Biochemist: Which surface of the target does this antibody Fv cover?

Structural biologist: It covers a patch of helices, with a neighboring loop and strand, on large ribosomal subunit protein uL30 from Xanthomonadales. All the structures and binding outcomes here are computed, not measured.

Biochemist: The target sequence is: MAKTKATAAKTIRVRLFKSINGCQERHRVSVRALGLRKLNDVRELVDSPSVRGLVNQVSYLVRIEESA

The starting Fv is: VH: EVQLVQSGAEVKKPGSSVKVSCKASGGTFILFFLSWVRQAPGQGLEWMGVIFVVLEKANYAQKFQGRVTITADESTSTAYMELSSLRSEDTAVYYCARLHPLYDYLDYWGQGTLVTVSS VL: NFMLTQPHSVSESPGKTVTISCTRSSGSIGSNTLQWYQQRPGSAPTTVIYEDSKRPSGVPDRFSGSIDSSSNSASLTISGLKTEDEADYYCQSVESYNGKSVFGGGTKLTVL

The predicted pose of the binder on its target:
Amino acid sequence: MAKTKATAAKTIRVRLFKSINGCQERHRVSVRALGLRKLNDVRELVDSPSVRGLVNQVSYLVRIEESA
Amino acid sequence: EVQLVQSGAEVKKPGSSVKVSCKASGGTFILFFLSWVRQAPGQGLEWMGVIFVVLEKANYAQKFQGRVTITADESTSTAYMELSSLRSEDTAVYYCARLHPLYDYLDYWGQGTLVTVSS
Amino acid sequence: NFMLTQPHSVSESPGKTVTISCTRSSGSIGSNTLQWYQQRPGSAPTTVIYEDSKRPSGVPDRFSGSIDSSSNSASLTISGLKTEDEADYYCQSVESYNGKSVFGGGTKLTVL
Repeated sequence: MAKTKATAAKTIRVRLFKSINGCQERHRVSVRALGLRKLNDVRELVDSPSVRGLVNQVSYLVRIEESA
Repeated sequence: EVQLVQSGAEVKKPGSSVKVSCKASGGTFILFFLSWVRQAPGQGLEWMGVIFVVLEKANYAQKFQGRVTITADESTSTAYMELSSLRSEDTAVYYCARLHPLYDYLDYWGQGTLVTVSS
Repeated sequence: NFMLTQPHSVSESPGKTVTISCTRSSGSIGSNTLQWYQQRPGSAPTTVIYEDSKRPSGVPDRFSGSIDSSSNSASLTISGLKTEDEADYYCQSVESYNGKSVFGGGTKLTVL
């Protein structure tokens, strides 16, 4: 049986729009932590300050797209 | 320089649950992928699952699906593994280990937590 | 769902070369990355080979890893054996994108 909280977390949709090849190691680590590996990977992520901080750190590689 | 410190040994009765903690220091916790691996006495290593901390998402070995829950608390830099419906064959040392942030190996290991399940 | 099978034990003399095999039961050995761990009694494992053939910093080059598609297996080769190499060795298969993993059953290496 799945555990369900009373409040569903909001999500944001993110895309890796630029290759991580040649980028600083710490930025490659941040992209991997977001679950993104290949150019044009898309993930639905929890909308948290931690996730937004990582996205902002690598905003030249990752962008937030509109989702439902 | 990453350190993983686990909670102490536990003795449990069959049918109960155990929750083992793994507190991380060093590094940036939200970037961690933390795996749980157990080892029964005299036996080999057995992978149980992994949590991607920032994603708040865990993947489990099929054998443990439905019995194991892996979670993380960013505010305390601590991951948890809870195993329910314990049986005598669950007696083992339980390790937390960090999956390297870029490569596919476990680079830092906790000291292990002995869980003994006996009547 | 697959298993990784290792020999239960291997032995060899100091200075010689030993090879430990790791055979995948179904699907291709090359589908995932393959790691090797060394574990001495009372200690947590340490990595000697990752991603098939790479060595972490500090692991001597006498440890080498390889993949053989025809036998669907991986091998850990230790040359110039030292008595300190006596340990249990485990292979591990990892799916890179989700971290899902399988360990082999382990091999006890005795250095005589």

Numbering runs sequentially along each chain, without an antibody scheme. What happens in the first trial, heavy Leu55 to Tyr in CDR-H2?

Structural biologist: The swap is predicted to impair binding. The leucine rests against target Leu34 and Gly35, where a helix runs into a loop. The tyrosine variant cannot be placed reliably, so contacts offer no explanation. The starting design remains the baseline, the best so far, on which the next trial builds.

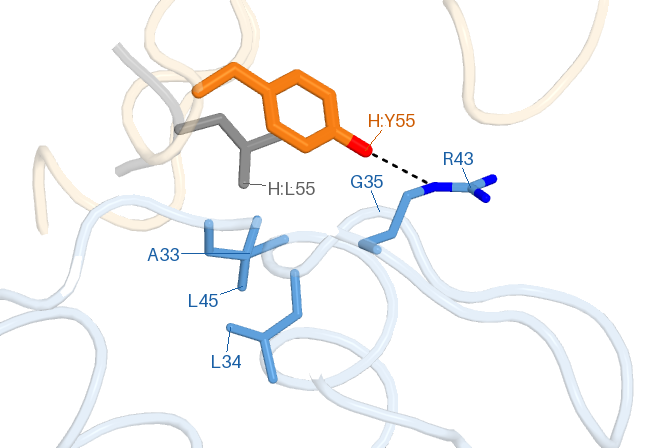
Heavy Leu55 to Tyr near target Leu34, Gly35 and Leu45, with the old side chain gray, the new one orange and target residues blue. Dashes in these pictures mark polar contacts in a single prediction; the text goes by what most predictions agree on, which may be fewer bonds.

Biochemist: And next door, heavy Glu56 to Asp?

Structural biologist: Predicted binding is essentially unchanged. The glutamate only grazes target Val46, and the shorter aspartate makes no lasting contact. Neither acid seems to contribute much, and the baseline stays.

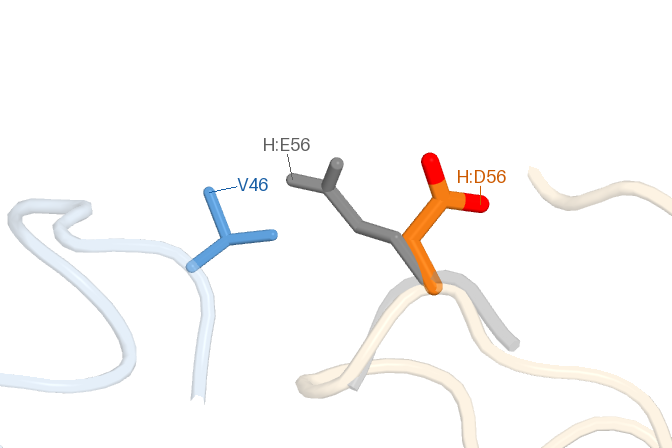
Heavy Glu56 to Asp, shown with target Val46.

Biochemist: What about heavy Phe33 to Met, in CDR-H1?

Structural biologist: That is a predicted gain, and it becomes the baseline. The ring lies against target Arg32 and Ala33, while methionine keeps only Arg32. Elsewhere, heavy Phe52 reaches target Gly35, heavy Leu55 reaches target Leu45, and heavy Ile30 leaves target Leu54. A backbone hydrogen bond to target Arg32 passes from heavy Pro101 to heavy Tyr103. A flexible side chain may let the surrounding loops settle better.

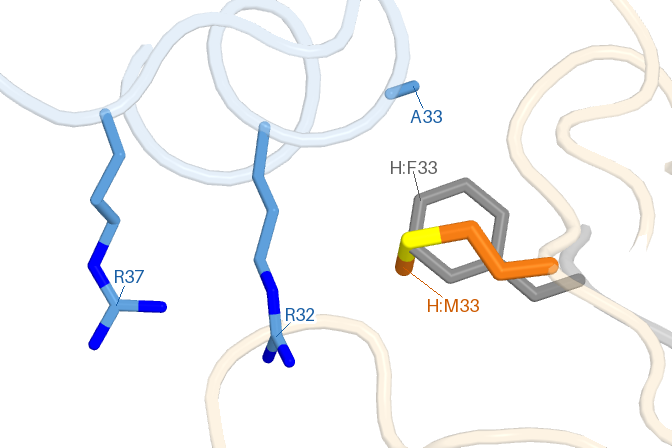
Heavy Phe33 to Met, with target Arg32, Ala33 and Arg37.

Biochemist: And at the same position, heavy Met33 to Ile?

Structural biologist: Predicted binding is improved, so isoleucine is carried forward. It still touches target Arg32, and heavy Leu99 now joins it there, although hydrogen bonds from heavy Glu74 to target Ser50 and from the heavy Leu102 backbone to target Arg32 disappear. A compact, branched side chain may fit better against the arginine's hydrocarbon stem.

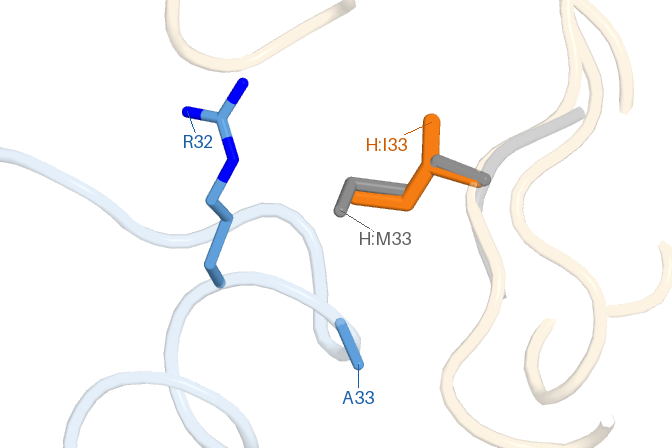
Heavy Met33 to Ile beside target Arg32 and Ala33.

Biochemist: How does heavy Leu31 to Thr, also in CDR-H1, fare?

Structural biologist: It is computed to be about neutral, and the baseline holds. Leucine spans target Val29, Ala33 and Leu54, and the smaller threonine gives up Leu54. Changes elsewhere may compensate, including hydrogen bonds from heavy Glu74 to target Ser50 and from the light Tyr97 backbone to target Arg43.

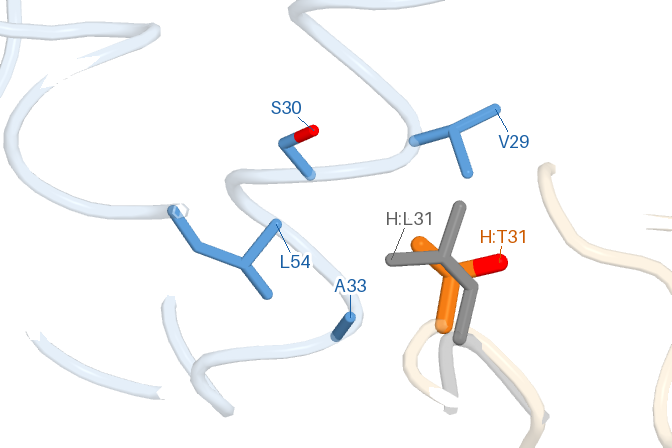
Heavy Leu31 to Thr, with target Val29, Ala33 and Leu54.

Biochemist: What does light Tyr97 to Glu do in CDR-L3?

Structural biologist: It leaves predicted binding about the same. Tyrosine leans on target Arg43, whereas glutamate merely brushes target Gly35, Arg37 and Arg43. An acid might seem suited to those arginines, but no salt bridge forms. Tyrosine stays.

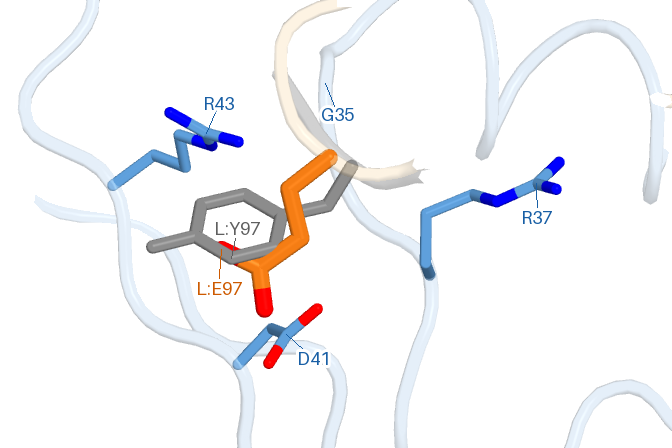
Light Tyr97 to Glu near target Gly35, Arg37 and Arg43.

Biochemist: Back in CDR-H2, what about heavy Val54 to Ala?

Structural biologist: The calculation disfavors it. Valine nestles among target Ala33, Ser50, Val51 and Leu54, a largely nonpolar helical patch, and alanine hardly reaches Val51 and Leu54. Removing the methyl groups probably leaves that space underfilled, so the baseline keeps valine.

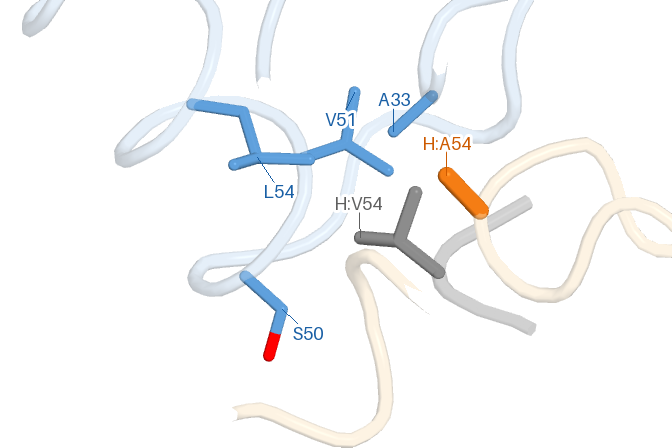
Heavy Val54 to Ala, with target Ala33, Ser50, Val51 and Leu54.

Biochemist: The next trial combines heavy Phe52 to Met, heavy Leu55 to Pro and light Tyr97 to Glu. What is the result?

Structural biologist: A large predicted loss, and none is kept. Methionine preserves the contact with target Gly35, and glutamate trades target Arg43 for a salt bridge with target Lys38. Proline holds target Leu45 but loses Leu34, while neighboring heavy Val54 comes away from target Ala33, Ser50 and Val51. Proline restricts the backbone and could distort CDR-H2. The light swap is neutral alone, which points toward the heavy swaps, but their effects cannot be separated.

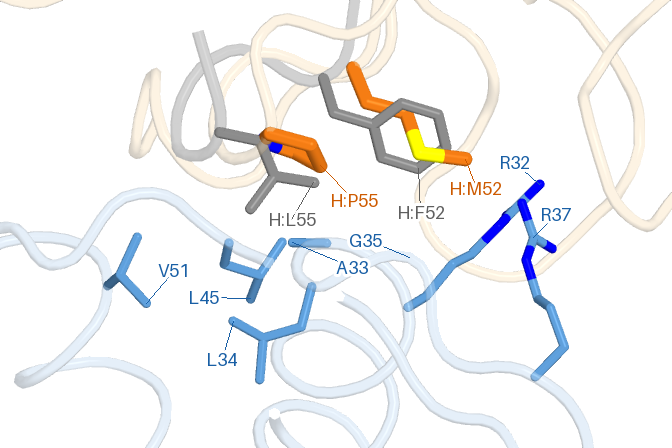
Heavy Leu55 to Pro and heavy Phe52 to Met, with target Ala33, Leu34, Gly35 and Leu45.

Biochemist: Another combines heavy Val54 to Ala, heavy Glu56 to Val and heavy Leu99 to Tyr. What is the result there?

Structural biologist: Together they are computed to be favorable, and all three enter the baseline. Heavy Ala54 gives up valine's helical contacts and forms a backbone-to-backbone hydrogen bond with target Val46. Heavy Val56, where glutamate has no stable partner, makes a similar bond with target Glu44 and packs against target Thr11, Glu44, Leu45 and Val46. In CDR-H3, heavy Tyr99 only skims target Arg32, which the leucine presses against. Heavy Ile30 also gains target Val51 and Leu54.

CDR-H2 appears to pair with the edge of the target's strand, which might explain why alanine is now tolerated. This trial alone cannot credit any single swap.

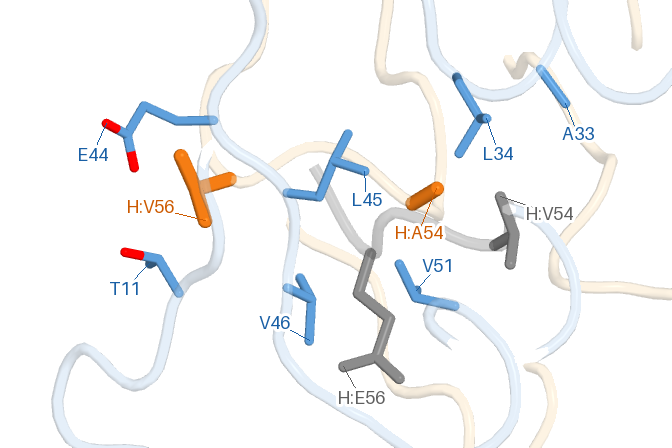
Heavy Val54 to Ala and heavy Glu56 to Val, with target Thr11, Glu44, Leu45 and Val46.

Biochemist: How does heavy Leu31 to Thr behave on this baseline?

Structural biologist: Again there is no clear predicted change, and leucine stays. This time threonine retains target Ala33 and Leu54 and lets go of Val29. The position apparently does not need leucine's full reach.

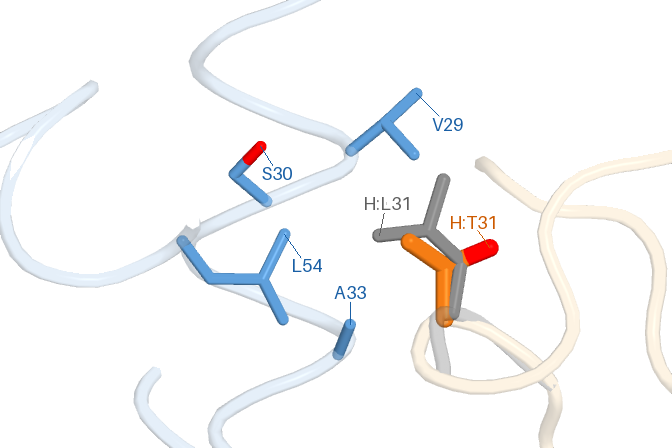
Heavy Leu31 to Thr beside target Val29, Ala33 and Leu54.

Biochemist: And heavy Val56 to Glu?

Structural biologist: Predicted binding is sharply reduced, so valine remains. Glutamate touches only target Val46, and the backbone bonds to target Glu44 and Val46 both vanish. This isolates heavy Val56 as important in this baseline. Valine favors an extended backbone and offers a nonpolar surface, whereas glutamate is probably costly to bury, especially near the target's acidic Glu44.

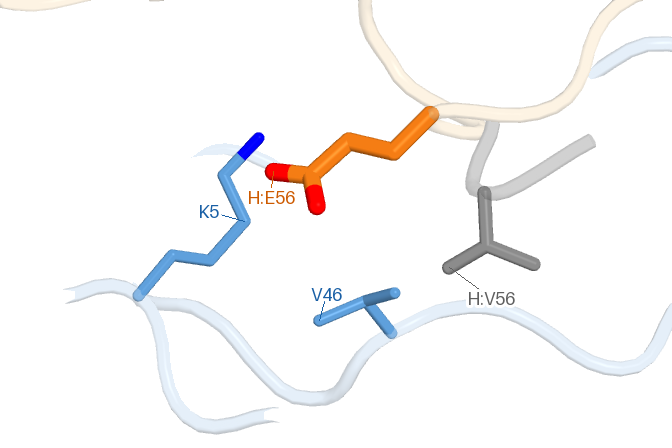
Heavy Val56 to Glu, with the old binder laid onto the new pose and target Lys5 and Val46 drawn.

Biochemist: What comes of heavy Leu55 to Phe?

Structural biologist: Neither a predicted gain nor a loss, so the baseline stands. The ring keeps leucine's contacts with target Leu34, Gly35 and Leu45 and adds Arg43, but heavy Val56 loses its packing and hydrogen bond with target Glu44. These may cancel. Since phenylalanine fits here, size alone may not explain the tyrosine result, which comes from a different baseline.

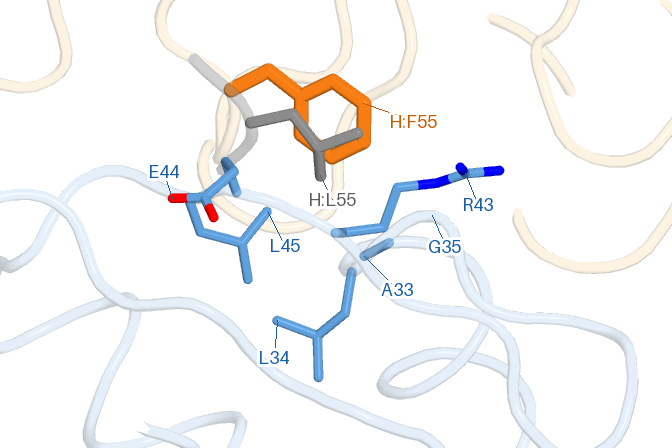
Heavy Leu55 to Phe, with target Leu34, Gly35, Arg43 and Leu45.

Biochemist: What about heavy Val56 to Gly?

Structural biologist: It is computed to be unfavorable and is dropped. Glycine holds none of valine's contacts on the target strands. Heavy Ala54 also loses its bond to target Val46, and heavy Leu55 leaves target Gly35. Simply avoiding a charge is evidently not enough, and the backbone pairing seems to need a side chain's support.

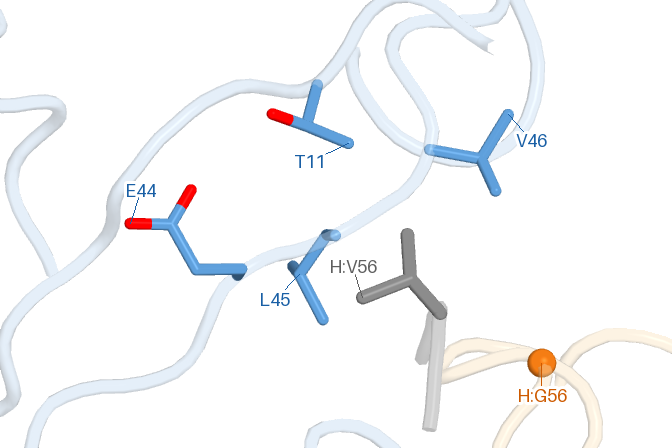
Heavy Val56 to Gly near target Thr11, Glu44, Leu45 and Val46.

Biochemist: In CDR-H3, how does heavy Asp104 to Gln fare?

Structural biologist: It is predicted to impair binding severely. Aspartate forms a salt bridge with target Arg32, while the neutral glutamine lies against target Arg26 instead. The pose shifts, and heavy Ile30 and Leu31 lose helical contacts. The charge pair probably helps position the whole Fv, and aspartate is retained.

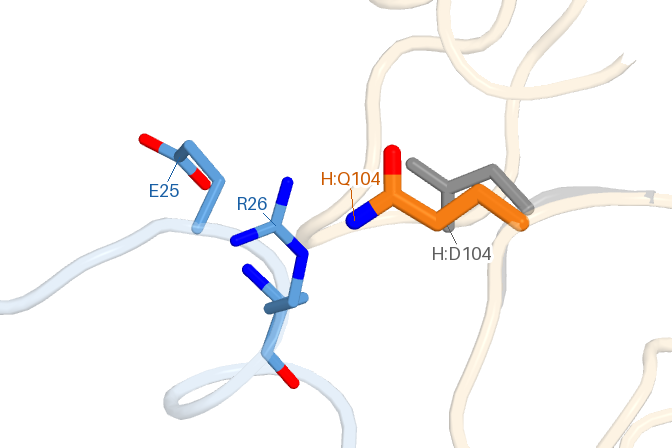
Heavy Asp104 to Gln, with the old binder laid onto the new pose and target Glu25 and Arg26 drawn.

Biochemist: And heavy Ile30 to Tyr, in CDR-H1?

Structural biologist: That swap is strongly disfavored by the calculation and is not kept. Isoleucine sits against target Ser50, Val51 and Leu54. Tyrosine adds a hydrogen bond to the Ser50 backbone but loses Val51. Although heavy Asp104 gains a salt bridge with target Arg37, heavy Leu31 leaves target Leu54, heavy Leu55 leaves target Gly35, and heavy Ala54 loses its bond to target Val46. The bulky ring may push the neighboring contacts apart.

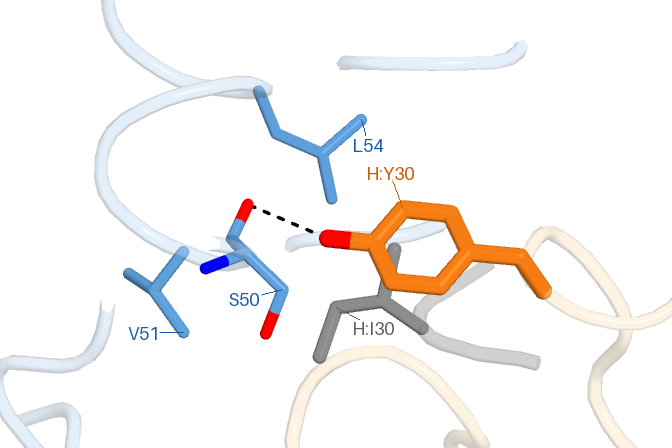
Heavy Ile30 to Tyr beside target Ser50, Val51 and Leu54.

Biochemist: Which design ranks highest overall?

Structural biologist: The one carrying heavy Phe33 to Ile, Val54 to Ala, Glu56 to Val and Leu99 to Tyr, with the light chain unaltered. It shows a large predicted gain over the start, and its interface is modelled with confidence.

Its sequence is: VH: EVQLVQSGAEVKKPGSSVKVSCKASGGTFILFILSWVRQAPGQGLEWMGVIFVALVKANYAQKFQGRVTITADESTSTAYMELSSLRSEDTAVYYCARYHPLYDYLDYWGQGTLVTVSS VL: NFMLTQPHSVSESPGKTVTISCTRSSGSIGSNTLQWYQQRPGSAPTTVIYEDSKRPSGVPDRFSGSIDSSSNSASLTISGLKTEDEADYYCQSVESYNGKSVFGGGTKLTVL

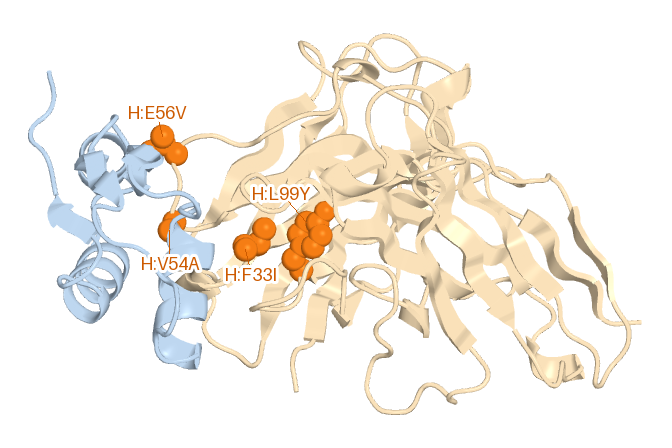
The whole final complex, with the target pale blue, the binder pale orange and side chains that differ from the start as orange spheres.

Biochemist: So what does this target want from a binder?

Structural biologist: The predictions favor surrounding target Arg32 with an acid at heavy 104, backbone hydrogen bonds from CDR-H3, and isoleucine at heavy 33 in preference to methionine or phenylalanine. Along target Glu44 to Val46, they favor backbone pairing with CDR-H2, supported by a branched, nonpolar valine at heavy 56 and leucine or phenylalanine at heavy 55. Against target Val51 and Leu54, they favor a compact aliphatic side chain at heavy 30.

Heavy 31 tolerates threonine and light 97 tolerates glutamate, while heavy Ala54 and Tyr99 are supported only in combination with heavy Val56. The predictions argue against glutamine at heavy 104, glutamate or glycine at heavy 56, tyrosine at heavy 30 or 55 and, less certainly, proline at heavy 55.